# Substitutions in an antibody Fv against an FMN-binding negative transcriptional regulator

The target is the FMN-binding negative transcriptional regulator from Sphingomonadaceae.

Target sequence: MADLFERFEPVDARDFIAEYPLAWLLATGGQANEAAQLPLLGEYGADDDLVSLLGHIPRRHPLVPALEARPAGLVLFQGPQAYISPNQAGIRNWAPTWNFMQLSIEVEIEFLPGTTGAALSALVHQMEKRRPNPWNAGELGDRYDVLEQRVIAFRAQVKRLVGRFKLGQDEQPDVRASIIRSLDDRPLASWMRRFEDRDGGVS

Starting antibody Fv, with heavy-chain residues marked H: and light-chain residues L:, each chain numbered sequentially from 1: VH: EVQLVQSGAEVKKPGESLRISCKGSGYTSTFYLDSWVRQMPGKGLEWMGRILPSTGKTNYSPSFQGHVTLSADKSISTAYLQWSSLKASDTAIYYCARHDVTTPDYRESWGQGTLVTVSS VL: DIQMTQSPSSLSASVGDRVTITCRASQSIRSFLNWYQQKPGKAPKLLIYASSKLESGVPSRFSGRLSGTDFTLTISSLQPEDFATYYCQQNKQKLPTFGQGTKVEIK

The predicted pose of the binder on its target:
């Protein structure tokens, strides 16, 4: 059962990160009780494996000196989640649960002080490219210098990635269908549907 | 693999204009910074300035502000360093360096250098 | 401007010697310091970034350390190919500056 919820494809992590880019970054290498919630861009290898994450953080954040000294960190992505009632399952002798998605990523942090402007521009491009009338960071003019000075870019090199996708894979098909119909959280329902095909092993 | 190739050596007279170039190959994005570094004969390295082609933003060292202009054409992955009026003291080797933040394997690349000689 | 004061300006050493080069920043730059190697007629090559992290392909005999505003590059056992000029560079923000360089000559 534990292995069932840790089964996913590289494209699942890619799509998860793209849909839910706001993640927790924690320092883990020493005196660290420092954490921040930050938007992160995935960087992928030739086979869609996550290689690293690109982000930025306020220069005065306590994470900066902590990770400079001890660059070991943990990145936690959290996707859609919900409590699932037995009423939603359609069976009253069924144990309630939480459905959820998460990635837990051991990283090594590298700060990129000389390229913070390029990292900001890349993030803005990623967030704006599918919007009507996309905004470009160059439109800030002189204010760009002020914003760039306040933050520092970093790359989090992936050392180990663990995903947990509790999406009803262990439920009977009629129970899964009942839960999907009952969910107000449509992204969670969509992810539950996405993982239905994984039980068959047919690609 | 990525590469930066600079334009060839130049021999000029004081007061003439000049533009030299630095062209990248193998780069798949425009999210990089291009920097220019001067090395006068027998001297150390001097940071001149940088350009972010994705936004057009430039930053200059105070020593070069107003004397040189940085520009770029991101559609051909090329940066330019330009003088409107060369001085004899501009005789040096000029390097370009590129830092691509979206390609971890290509953290920093340097061009081969362009020798600029300014003499009467 | 953040000034980088590099010492010595030159040194001579034998193959196998331990060599130490020092840079001092005029103000705090935290760990945002690079070390470069330049051989005659060649472009500079990045050796160490973030004061102590080796660039890919750089031999482990190179190491970097910081204490406050003082930074050191150490070559633990000098090799013939290490004959070069070494530069520190602060890269804290948008106006990087180089030290004046240290020429390492093999005796």
């Amino acid at each position: 059962m534990a292995d069932l919820f840790e089964r996913f494809e590289p494209v699942d992590a890619r799509d998860f990160i793209a849909e839910y880019p706001l993640a927790w970054l924690l320092a883990t290498g020493g005196q660290a009780n420092e954490a921040a919630q930050l938007p992160l861009l995935g960087e992928y290898g030739a086979d869609d494996d996550l290689v690293s994450l690109l982000g930025h953080i306020p220069r005065r954040h306590p994470l900066v000196p902590a990770l400079e000294a001890r660059p070991a960190g943990l990145v936690l992505f959290q996707g859609p989640q919900a409590y699932i009632s037995p009423n939603q399952a359609g069976i009253r002798n069924w144990a309630p649960t939480w459905n959820f998605m998460q990635l837990s990523i051991e990283v090594e942090i590298e700060f990129l002080p000389g390229t913070t402007g390029a990292a900001l521009s890349a993030l803005v491009h990623q967030m704006e490219k599918r919007r009507p009338n996309p905004w470009n960071a160059g439109e800030l003019g002189d204010r760009y210098d002020v914003l760039e000075q306040r933050v520092i870019a970093f790359r989090a090199q992936v050392k180990r990635l663990v995903g947990r996708f509790k999406l009803g894979q262990d439920e009977q098909p009629d129970v899964r269908a009942s839960i999907i119909r009952s969910l107000d959280d449509r992204p969670l329902a969509s992810w539950m549907r996405r993982f239905e095909d994984r039980d068959g092993g047919v690609s | 693999e990525v590469q930066l190739v600079q334009s060839g050596a130049e021999v000029k007279k004081p007061g003439e204009s000049l533009r030299i170039s630095c062209k990248g190959s193998g780069y798949t994005s425009t999210f990089y910074l291009d920097s220019w570094v001067r090395q006068m004969p027998g001297k150390g390295l001097e940071w001149m300035g940088r350009i972010l082609p994705s936004t057009g933003k430039t930053n200059y060292s105070p020593s070069f502000q107003g004397h040189v202009t940085l520009s770029a054409d991101k559609s051909i992955s090329t940066a330019y360093l330009q003088w409107s009026s060369l001085k004899a003291s501009d005789t040096a080797i000029y390097y370009c360096a590129r830092h691509d933040v979206t390609t971890p394997d290509y953290r920093e690349s340097w061009g081969q250098g362009t020798l600029v000689t300014v003499s009467s | 401007d953040i000034q980088m004061t590099q010492s010595p300006s030159s040194l001579s050493a034998s193959v196998g010697d331990r060599v130490t080069i020092t840079c001092r920043a005029s103000q705090s730059i935290r760990s945002f310091l690079n070390w470069y190697q330049q051989k005659p007629g060649k472009a500079p090559k990045l050796l160490i970034y973030a004061s102590s992290k080796l660039e890919s392909g750089v031999p482990s005999r190179f190491s970097g350390r910081l204490s406050g505003t003082d930074f050191t590059l150490t070559i633990s056992s000098l090799q013939p190919e290490d004959f070069a000029t070494y530069y520190c560079q602060q890269n804290k923000q948008k106006l990087p500056t180089f030290g004046q360089g240290t020429k390492v000559e093999i005796k």

Every structure and every outcome described here is a model's prediction, not a laboratory measurement.

## H:F31M

H:F31 sits in CDR-H1. What happens when this phenylalanine becomes methionine?

The substitution is predicted to destabilize the complex, so the parent sequence stays as it was. In the parent, the ring of H:F31 rests against the target's S121, A122 and H125. The model cannot place the side chain of H:M31 reliably, so none of those contacts can be counted on. Methionine is apolar too, but it is flexible and has no ring, which may be why it is a poor substitute here.

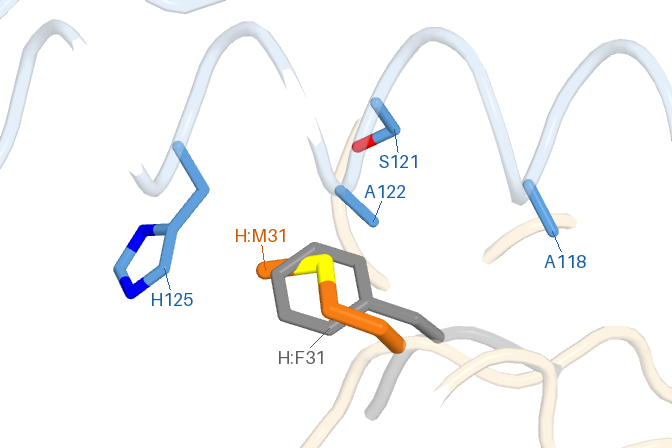
Close-up of H:F31M, with the old side chain in gray, the new one in orange and the target's A118, S121, A122 and H125 in blue. These views use one predicted model apiece and draw its polar contacts as dashes; some don't hold up in repeat predictions, and the text doesn't count them.

## L:K92N

In CDR-L3, L:K92 is exchanged for asparagine. How does the shorter, uncharged side chain fare?

This mutant is predicted to stabilize the complex, and it becomes the new parent sequence. Before the change, the backbone of L:K92 hydrogen-bonds to the target's R59, while its side chain has no listed contact. Afterwards the backbone bond remains, and the side chain of L:N92 adds a hydrogen bond to the same arginine. Lysine and arginine are both positively charged, so a neutral polar group is probably the better neighbor for R59.

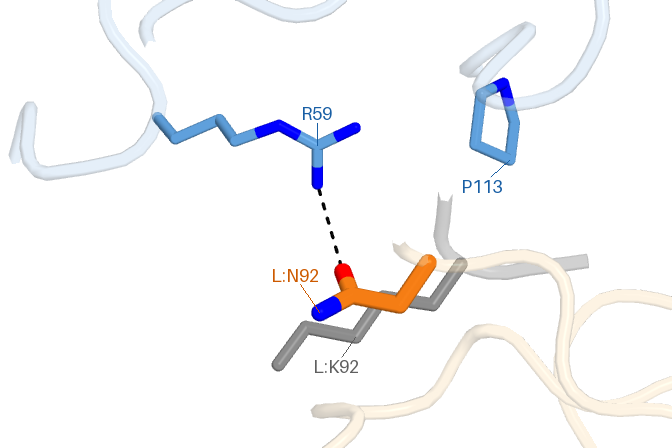
Close-up of L:K92N with the target's R59 and P113.

## L:N91D

One position earlier in CDR-L3 is L:N91. What does it mean to swap its amide for a carboxylate of nearly the same size?

The substitution is predicted to destabilize the complex strongly, and the parent sequence keeps its asparagine. L:N91 makes only slight contact with the target's P113 and G114, and L:D91 has no dependable placement at all. Since the two side chains are so alike in size, the new negative charge is the likely culprit: neither P113 nor G114 has a side chain that could balance it.

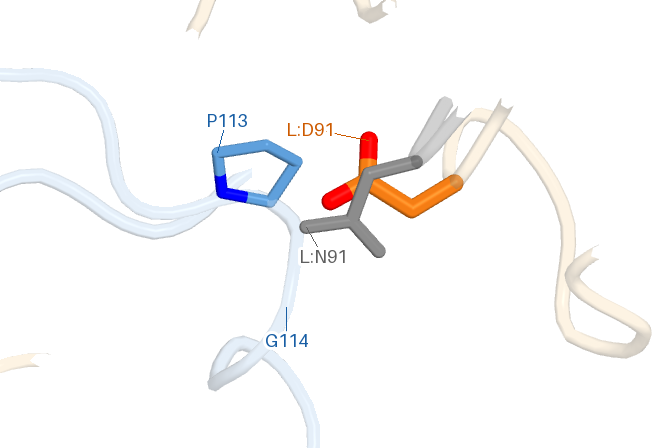
Close-up of L:N91D with the target's P113 and G114.

## L:N91Y

What if the same L:N91 becomes tyrosine, adding a large aromatic ring?

This mutant, too, is predicted to destabilize the complex, though less severely than L:N91D, and it is not carried forward. The ring does what one might hope, packing against the target's P113 more firmly than asparagine does. Elsewhere, however, L:S31 loses its hydrogen bond to the target's E68. A plausible reading is that the bulk of tyrosine disturbs neighboring parts of the light chain, at a cost greater than the gain at P113.

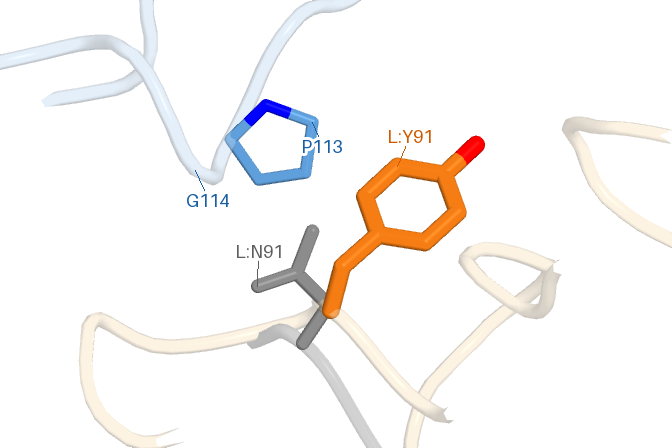
Close-up of L:N91Y with the target's P113 and G114.

## H:N59D

H:N59, in CDR-H2, lies near acidic residues of the target. What follows from giving it a negative charge?

The complex is predicted to be about as stable as before, so the parent sequence is unchanged. H:N59 hydrogen-bonds to the target's D145. H:D59 loses that bond and places its charge close to both D145 and E148, which are also negative. Like charges repel, so a penalty would be the natural expectation. None is predicted, and the contacts do not show why.

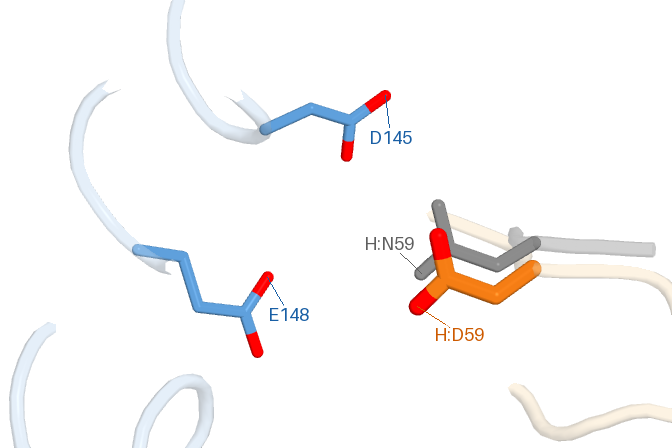
Close-up of H:N59D with the target's D145 and E148.

## H:S54A

Also in CDR-H2, H:S54 is trimmed to alanine, which removes its hydroxyl. How much does that group matter?

The substitution is predicted to make no clear difference to stability, and serine remains in the parent sequence. The side chain's hydrogen bond to the target's S121 disappears, while the backbone hydrogen bond to the target's N136 survives. Two contacts appear elsewhere: H:T55 packs against N136, and L:Y49 hydrogen-bonds to the target's E110. These may offset the lost bond.

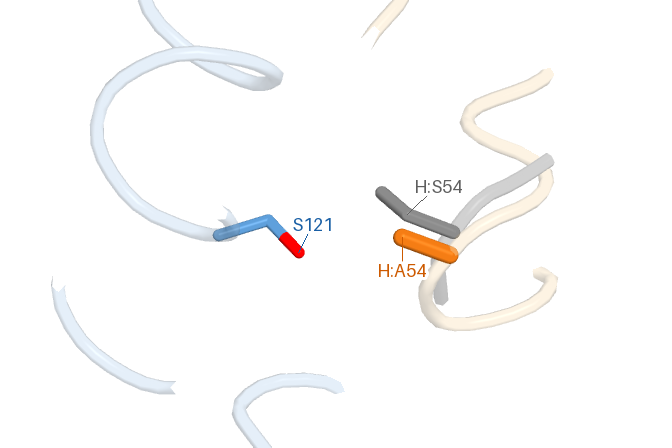
Close-up of H:S54A with the target's S121.

## H:F31I

Back in CDR-H1, can a branched aliphatic side chain take the place of H:F31?

Isoleucine here is predicted to destabilize the complex, and the parent sequence retains phenylalanine. Yet H:I31 still touches the target's S121, A122 and H125, and even adds A118. Contacts with the target's E68 are lost in the light chain: the hydrogen bond from L:S31 and the packing of L:F32. Because the local contacts persist, simply touching these residues does not seem to be enough; the broad, flat face of an aromatic ring may be what isoleucine lacks.

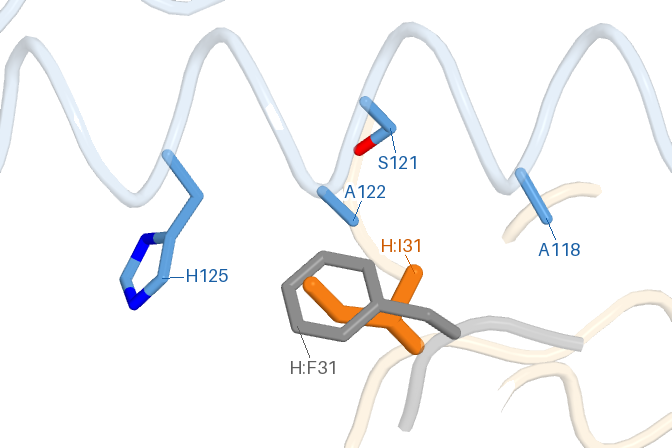
Close-up of H:F31I with the target's A118, S121, A122 and H125.

## H:L33I

H:L33 is another CDR-H1 residue facing the target. Does it matter if leucine is replaced by its own isomer?

It does: this mutant is predicted to destabilize the complex strongly, so the parent sequence holds. H:L33 packs against the target's T115, whereas H:I33 cannot be positioned with confidence. The two side chains have the same atoms and the same apolar character, differing only in where they branch. The probable explanation is therefore shape, with isoleucine's branch next to the backbone fitting this spot badly.

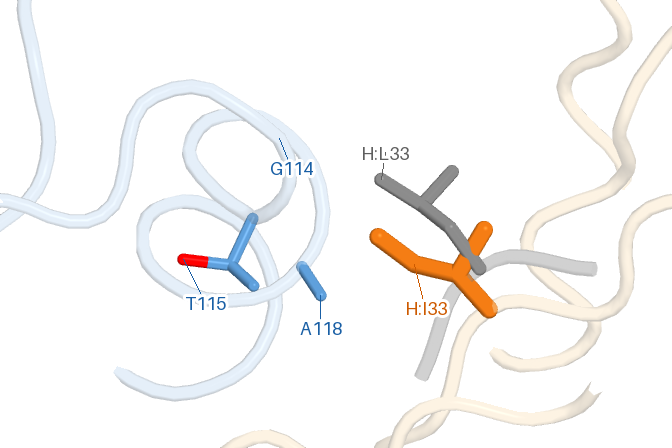
Close-up of H:L33I with the target's G114, T115 and A118.

## H:L52Q

In CDR-H2, H:L52 is an apolar residue at the interface. What if it becomes glutamine, similar in length but polar?

No real change in stability is predicted, and leucine stays. H:L52 packs against the target's G117, A118 and Y144. H:Q52 keeps only the packing on G117, but its side chain hydrogen-bonds to the backbone of G117 and to S121 and Y144. H:K57 also comes to pack on Y144. The new polar contacts probably compensate for the apolar ones given up.

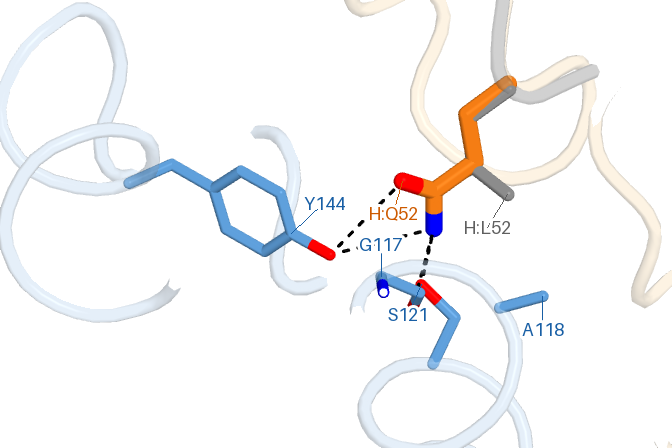
Close-up of H:L52Q with the target's G117, A118, S121 and Y144.

## H:L52V

And if H:L52 stays apolar but is shortened to valine?

The substitution is predicted to destabilize the complex and is set aside. Of the three residues that leucine packs against, H:V52 reaches only the target's A118, losing G117 and Y144. H:K57 picks up packing on Y144, but H:N59 gives up its hydrogen bond to the target's D145. Set beside the glutamine mutant, this suggests that reach matters more at this position than being apolar.

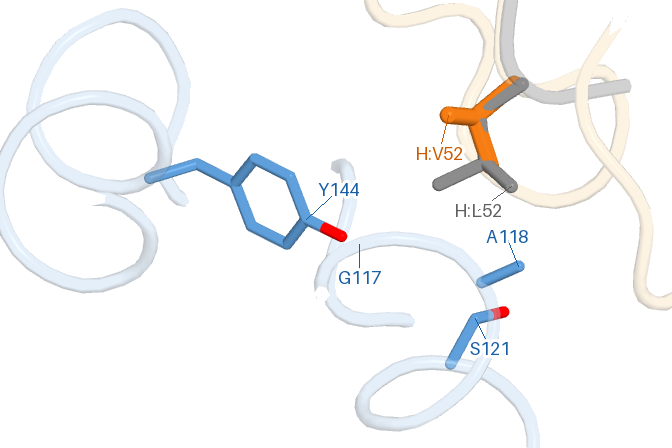
Close-up of H:L52V with the target's G117, A118, S121 and Y144.

## H:P104W

H:P104 lies in CDR-H3. What does the largest natural side chain do there?

Tryptophan is predicted to leave stability essentially where it was, so the parent sequence does not change. H:P104 packs against the target's R155; H:W104 keeps that contact and extends to V51. More contact does not translate into a predicted gain. Perhaps the added surface is offset by the cost of holding a bulky side chain in place.

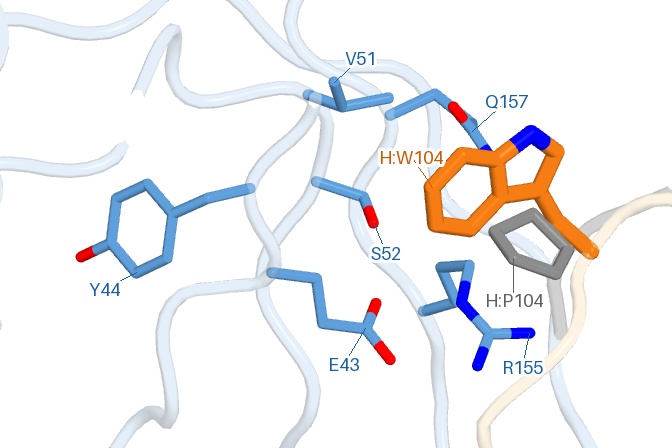
Close-up of H:P104W with the target's E43, Y44, V51, S52, R155 and Q157.

## L:K94F

L:K94, in CDR-L3, sits near acidic residues of the target. What happens if its positive charge gives way to an aromatic ring?

The mutant is predicted to stabilize the complex, and L:F94 joins L:N92 in the new parent sequence. In the previous parent, L:K94 packs only against the target's Q149. L:F94 covers Q149, D145 and E148. A phenylalanine cannot form a salt bridge with those acids, so the benefit more likely comes from the broader packing surface of its ring.

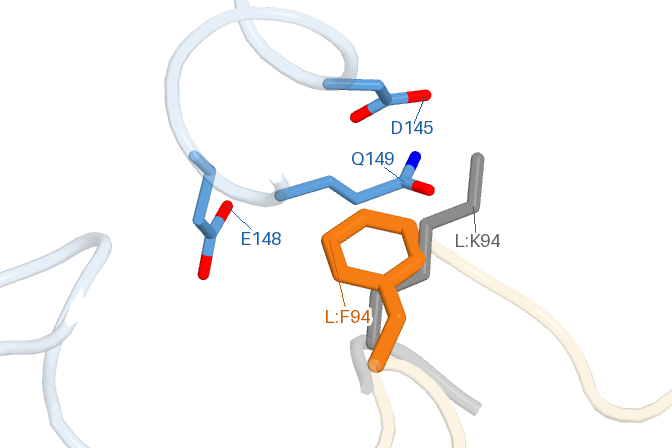
Close-up of L:K94F with the target's D145, E148 and Q149.

## H:N59K

H:N59 returns, this time replaced by lysine. Does a positive charge suit a neighborhood that includes the target's D145?

The change is predicted to destabilize the complex, and asparagine is kept. The hydrogen bond from H:N59 to D145 is lost, and H:K59 finds no lasting contact of its own. H:K57 gains a hydrogen bond to the backbone of the target's G141, while H:L33 stops packing on A118. Opposite charges alone evidently do not secure a contact. The missing hydrogen bond is not a full explanation either, since H:N59D loses it without a predicted penalty.

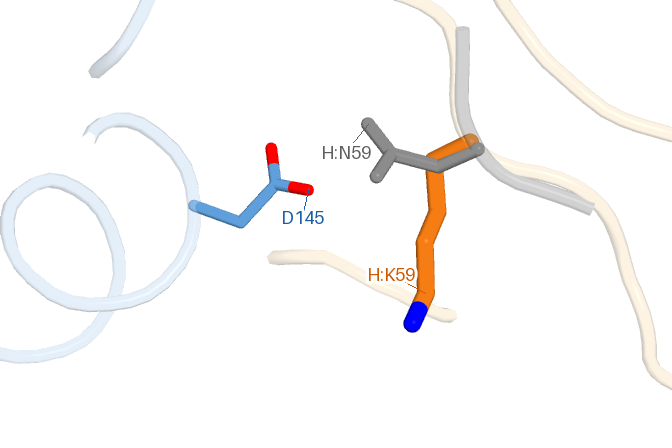
Close-up of H:N59K with the target's D145.

## H:R50K

H:R50, in CDR-H2, forms a salt bridge with the target's E148. Can lysine do the same job?

Stability is predicted to be much the same, and the parent sequence keeps arginine. H:K50 preserves the salt bridge with E148. Around it, H:K57 begins to pack on the target's G141, while H:L33 loses its packing on T115 and A118. The retained positive charge is the likeliest reason that the exchange is tolerated.

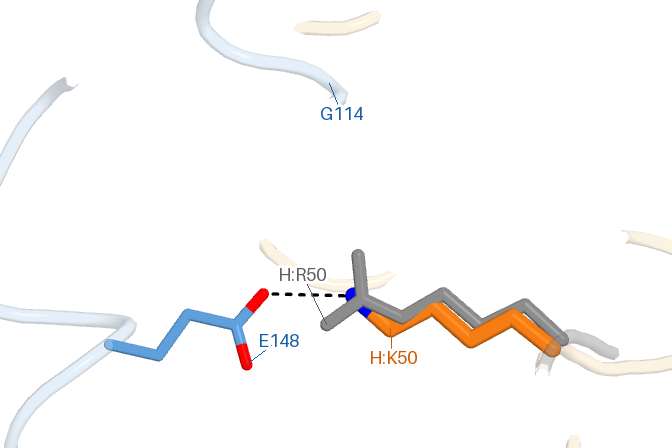
Close-up of H:R50K with the target's G114 and E148.

## H:Y106F

What does the hydroxyl of H:Y106, in CDR-H3, contribute?

Little, it seems: removing it is predicted to have no appreciable effect on stability, and tyrosine stays. H:Y106 has no lasting contact with the target, whereas H:F106 packs against the target's E110 and L112. The hydroxyl had no target partner to lose, which fits the lack of a penalty, but why the new packing brings no benefit is not evident from the contacts.

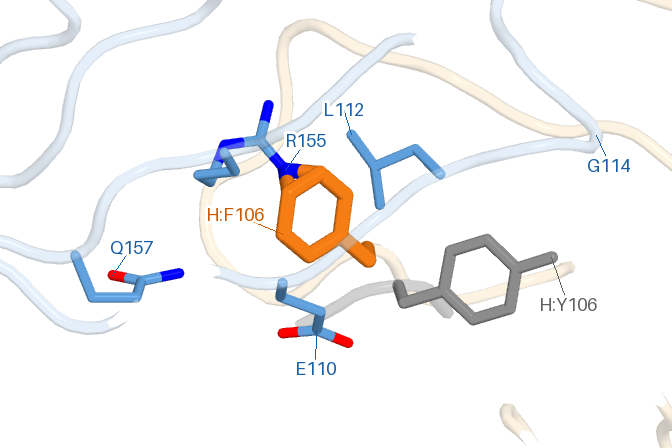
Close-up of H:Y106F with the target's E110, L112, G114, R155 and Q157.

## H:T55I

H:T55, in CDR-H2, packs against the target's A137 and G138. How does a larger, wholly apolar side chain behave there?

Isoleucine is predicted to stabilize the complex, and H:I55 enters the parent sequence alongside L:N92 and L:F94. It keeps the packing on A137 and G138 and extends it to Y144. In the light chain, L:N91 also settles against the target's P113. The likely reason for the gain is the extra apolar surface set against this largely apolar patch.

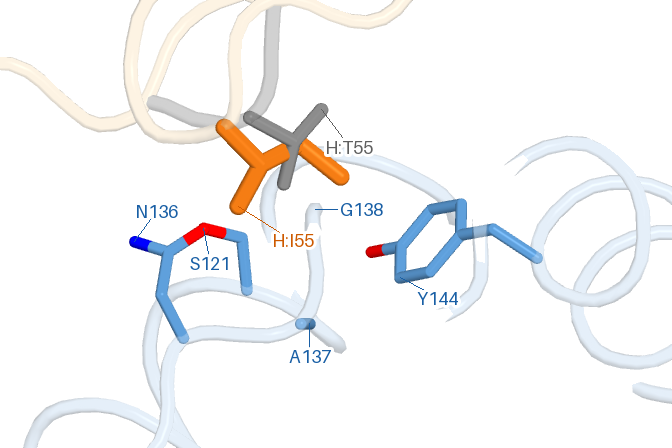
Close-up of H:T55I with the target's S121, N136, A137, G138 and Y144.

## H:F31T

Finally, what if H:F31 becomes threonine, small and partly polar?

The mutant is predicted to destabilize the complex, leaving the parent sequence intact. Of the three target residues that phenylalanine packs against, H:T31 keeps only A122, losing S121 and H125. H:K57 gains packing on Y144, which does not make up the difference. Threonine is probably too small to fill the space that the ring occupies.

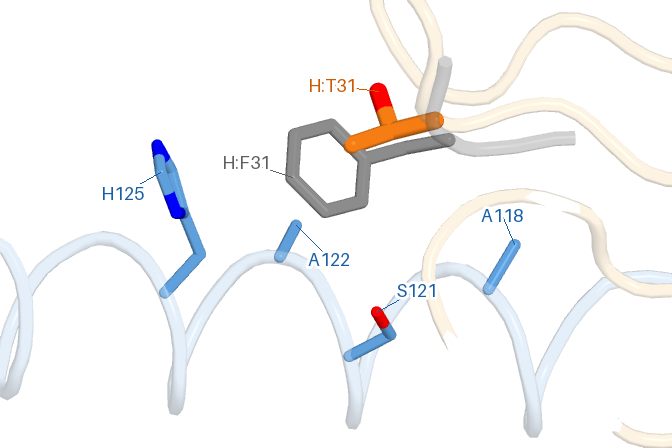
Close-up of H:F31T with the target's A118, S121, A122 and H125.

## The best design: L:K92N, L:K94F and H:T55I

The best design carries these three substitutions, and together they are predicted to stabilize the complex strongly relative to the starting antibody.

Final antibody Fv: VH: EVQLVQSGAEVKKPGESLRISCKGSGYTSTFYLDSWVRQMPGKGLEWMGRILPSIGKTNYSPSFQGHVTLSADKSISTAYLQWSSLKASDTAIYYCARHDVTTPDYRESWGQGTLVTVSS VL: DIQMTQSPSSLSASVGDRVTITCRASQSIRSFLNWYQQKPGKAPKLLIYASSKLESGVPSRFSGRLSGTDFTLTISSLQPEDFATYYCQQNNQFLPTFGQGTKVEIK

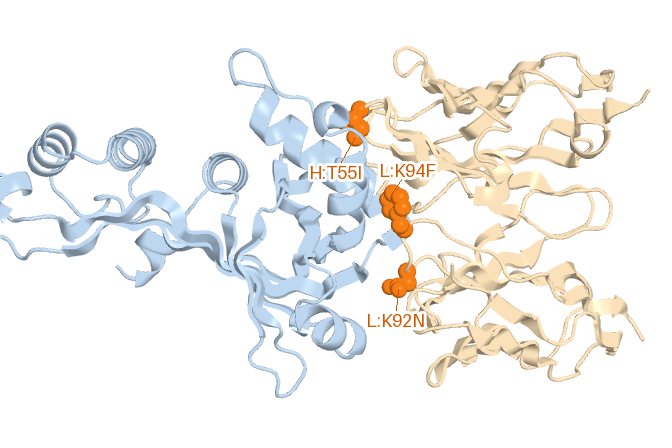
The whole final complex, with the target in pale blue, the binder in pale orange and the side chains that differ from the start as orange spheres.

## What this target wants from a binder

The predictions favor an aromatic ring at H:31, against the target's S121, A122 and H125. Methionine, isoleucine and threonine all fare worse, even though isoleucine keeps the contacts. At H:33 they favor leucine, and its isomer isoleucine is one to avoid.

At H:52 the side chain should be long enough to reach G117 and Y144 on the target. Leucine and glutamine both serve; valine falls short. H:55 suits a bulky apolar residue against A137, G138 and Y144.

The target's acidic residues call for a positive charge at H:50, where arginine and lysine serve equally well opposite E148. That rule does not extend to every nearby position. Lysine is disfavored at H:59, and phenylalanine is preferred to lysine at L:94, where it packs on D145, E148 and Q149.

Beside the target's R59, a small polar side chain at L:92 is preferred to lysine. L:91 is best left as asparagine: a negative charge there is predicted to be very costly, and a large ring is also unfavorable.

Some positions are forgiving, at least to the one change tried at each: H:S54A, H:P104W and H:Y106F make little predicted difference. The last two also show that added contacts do not guarantee a more stable complex.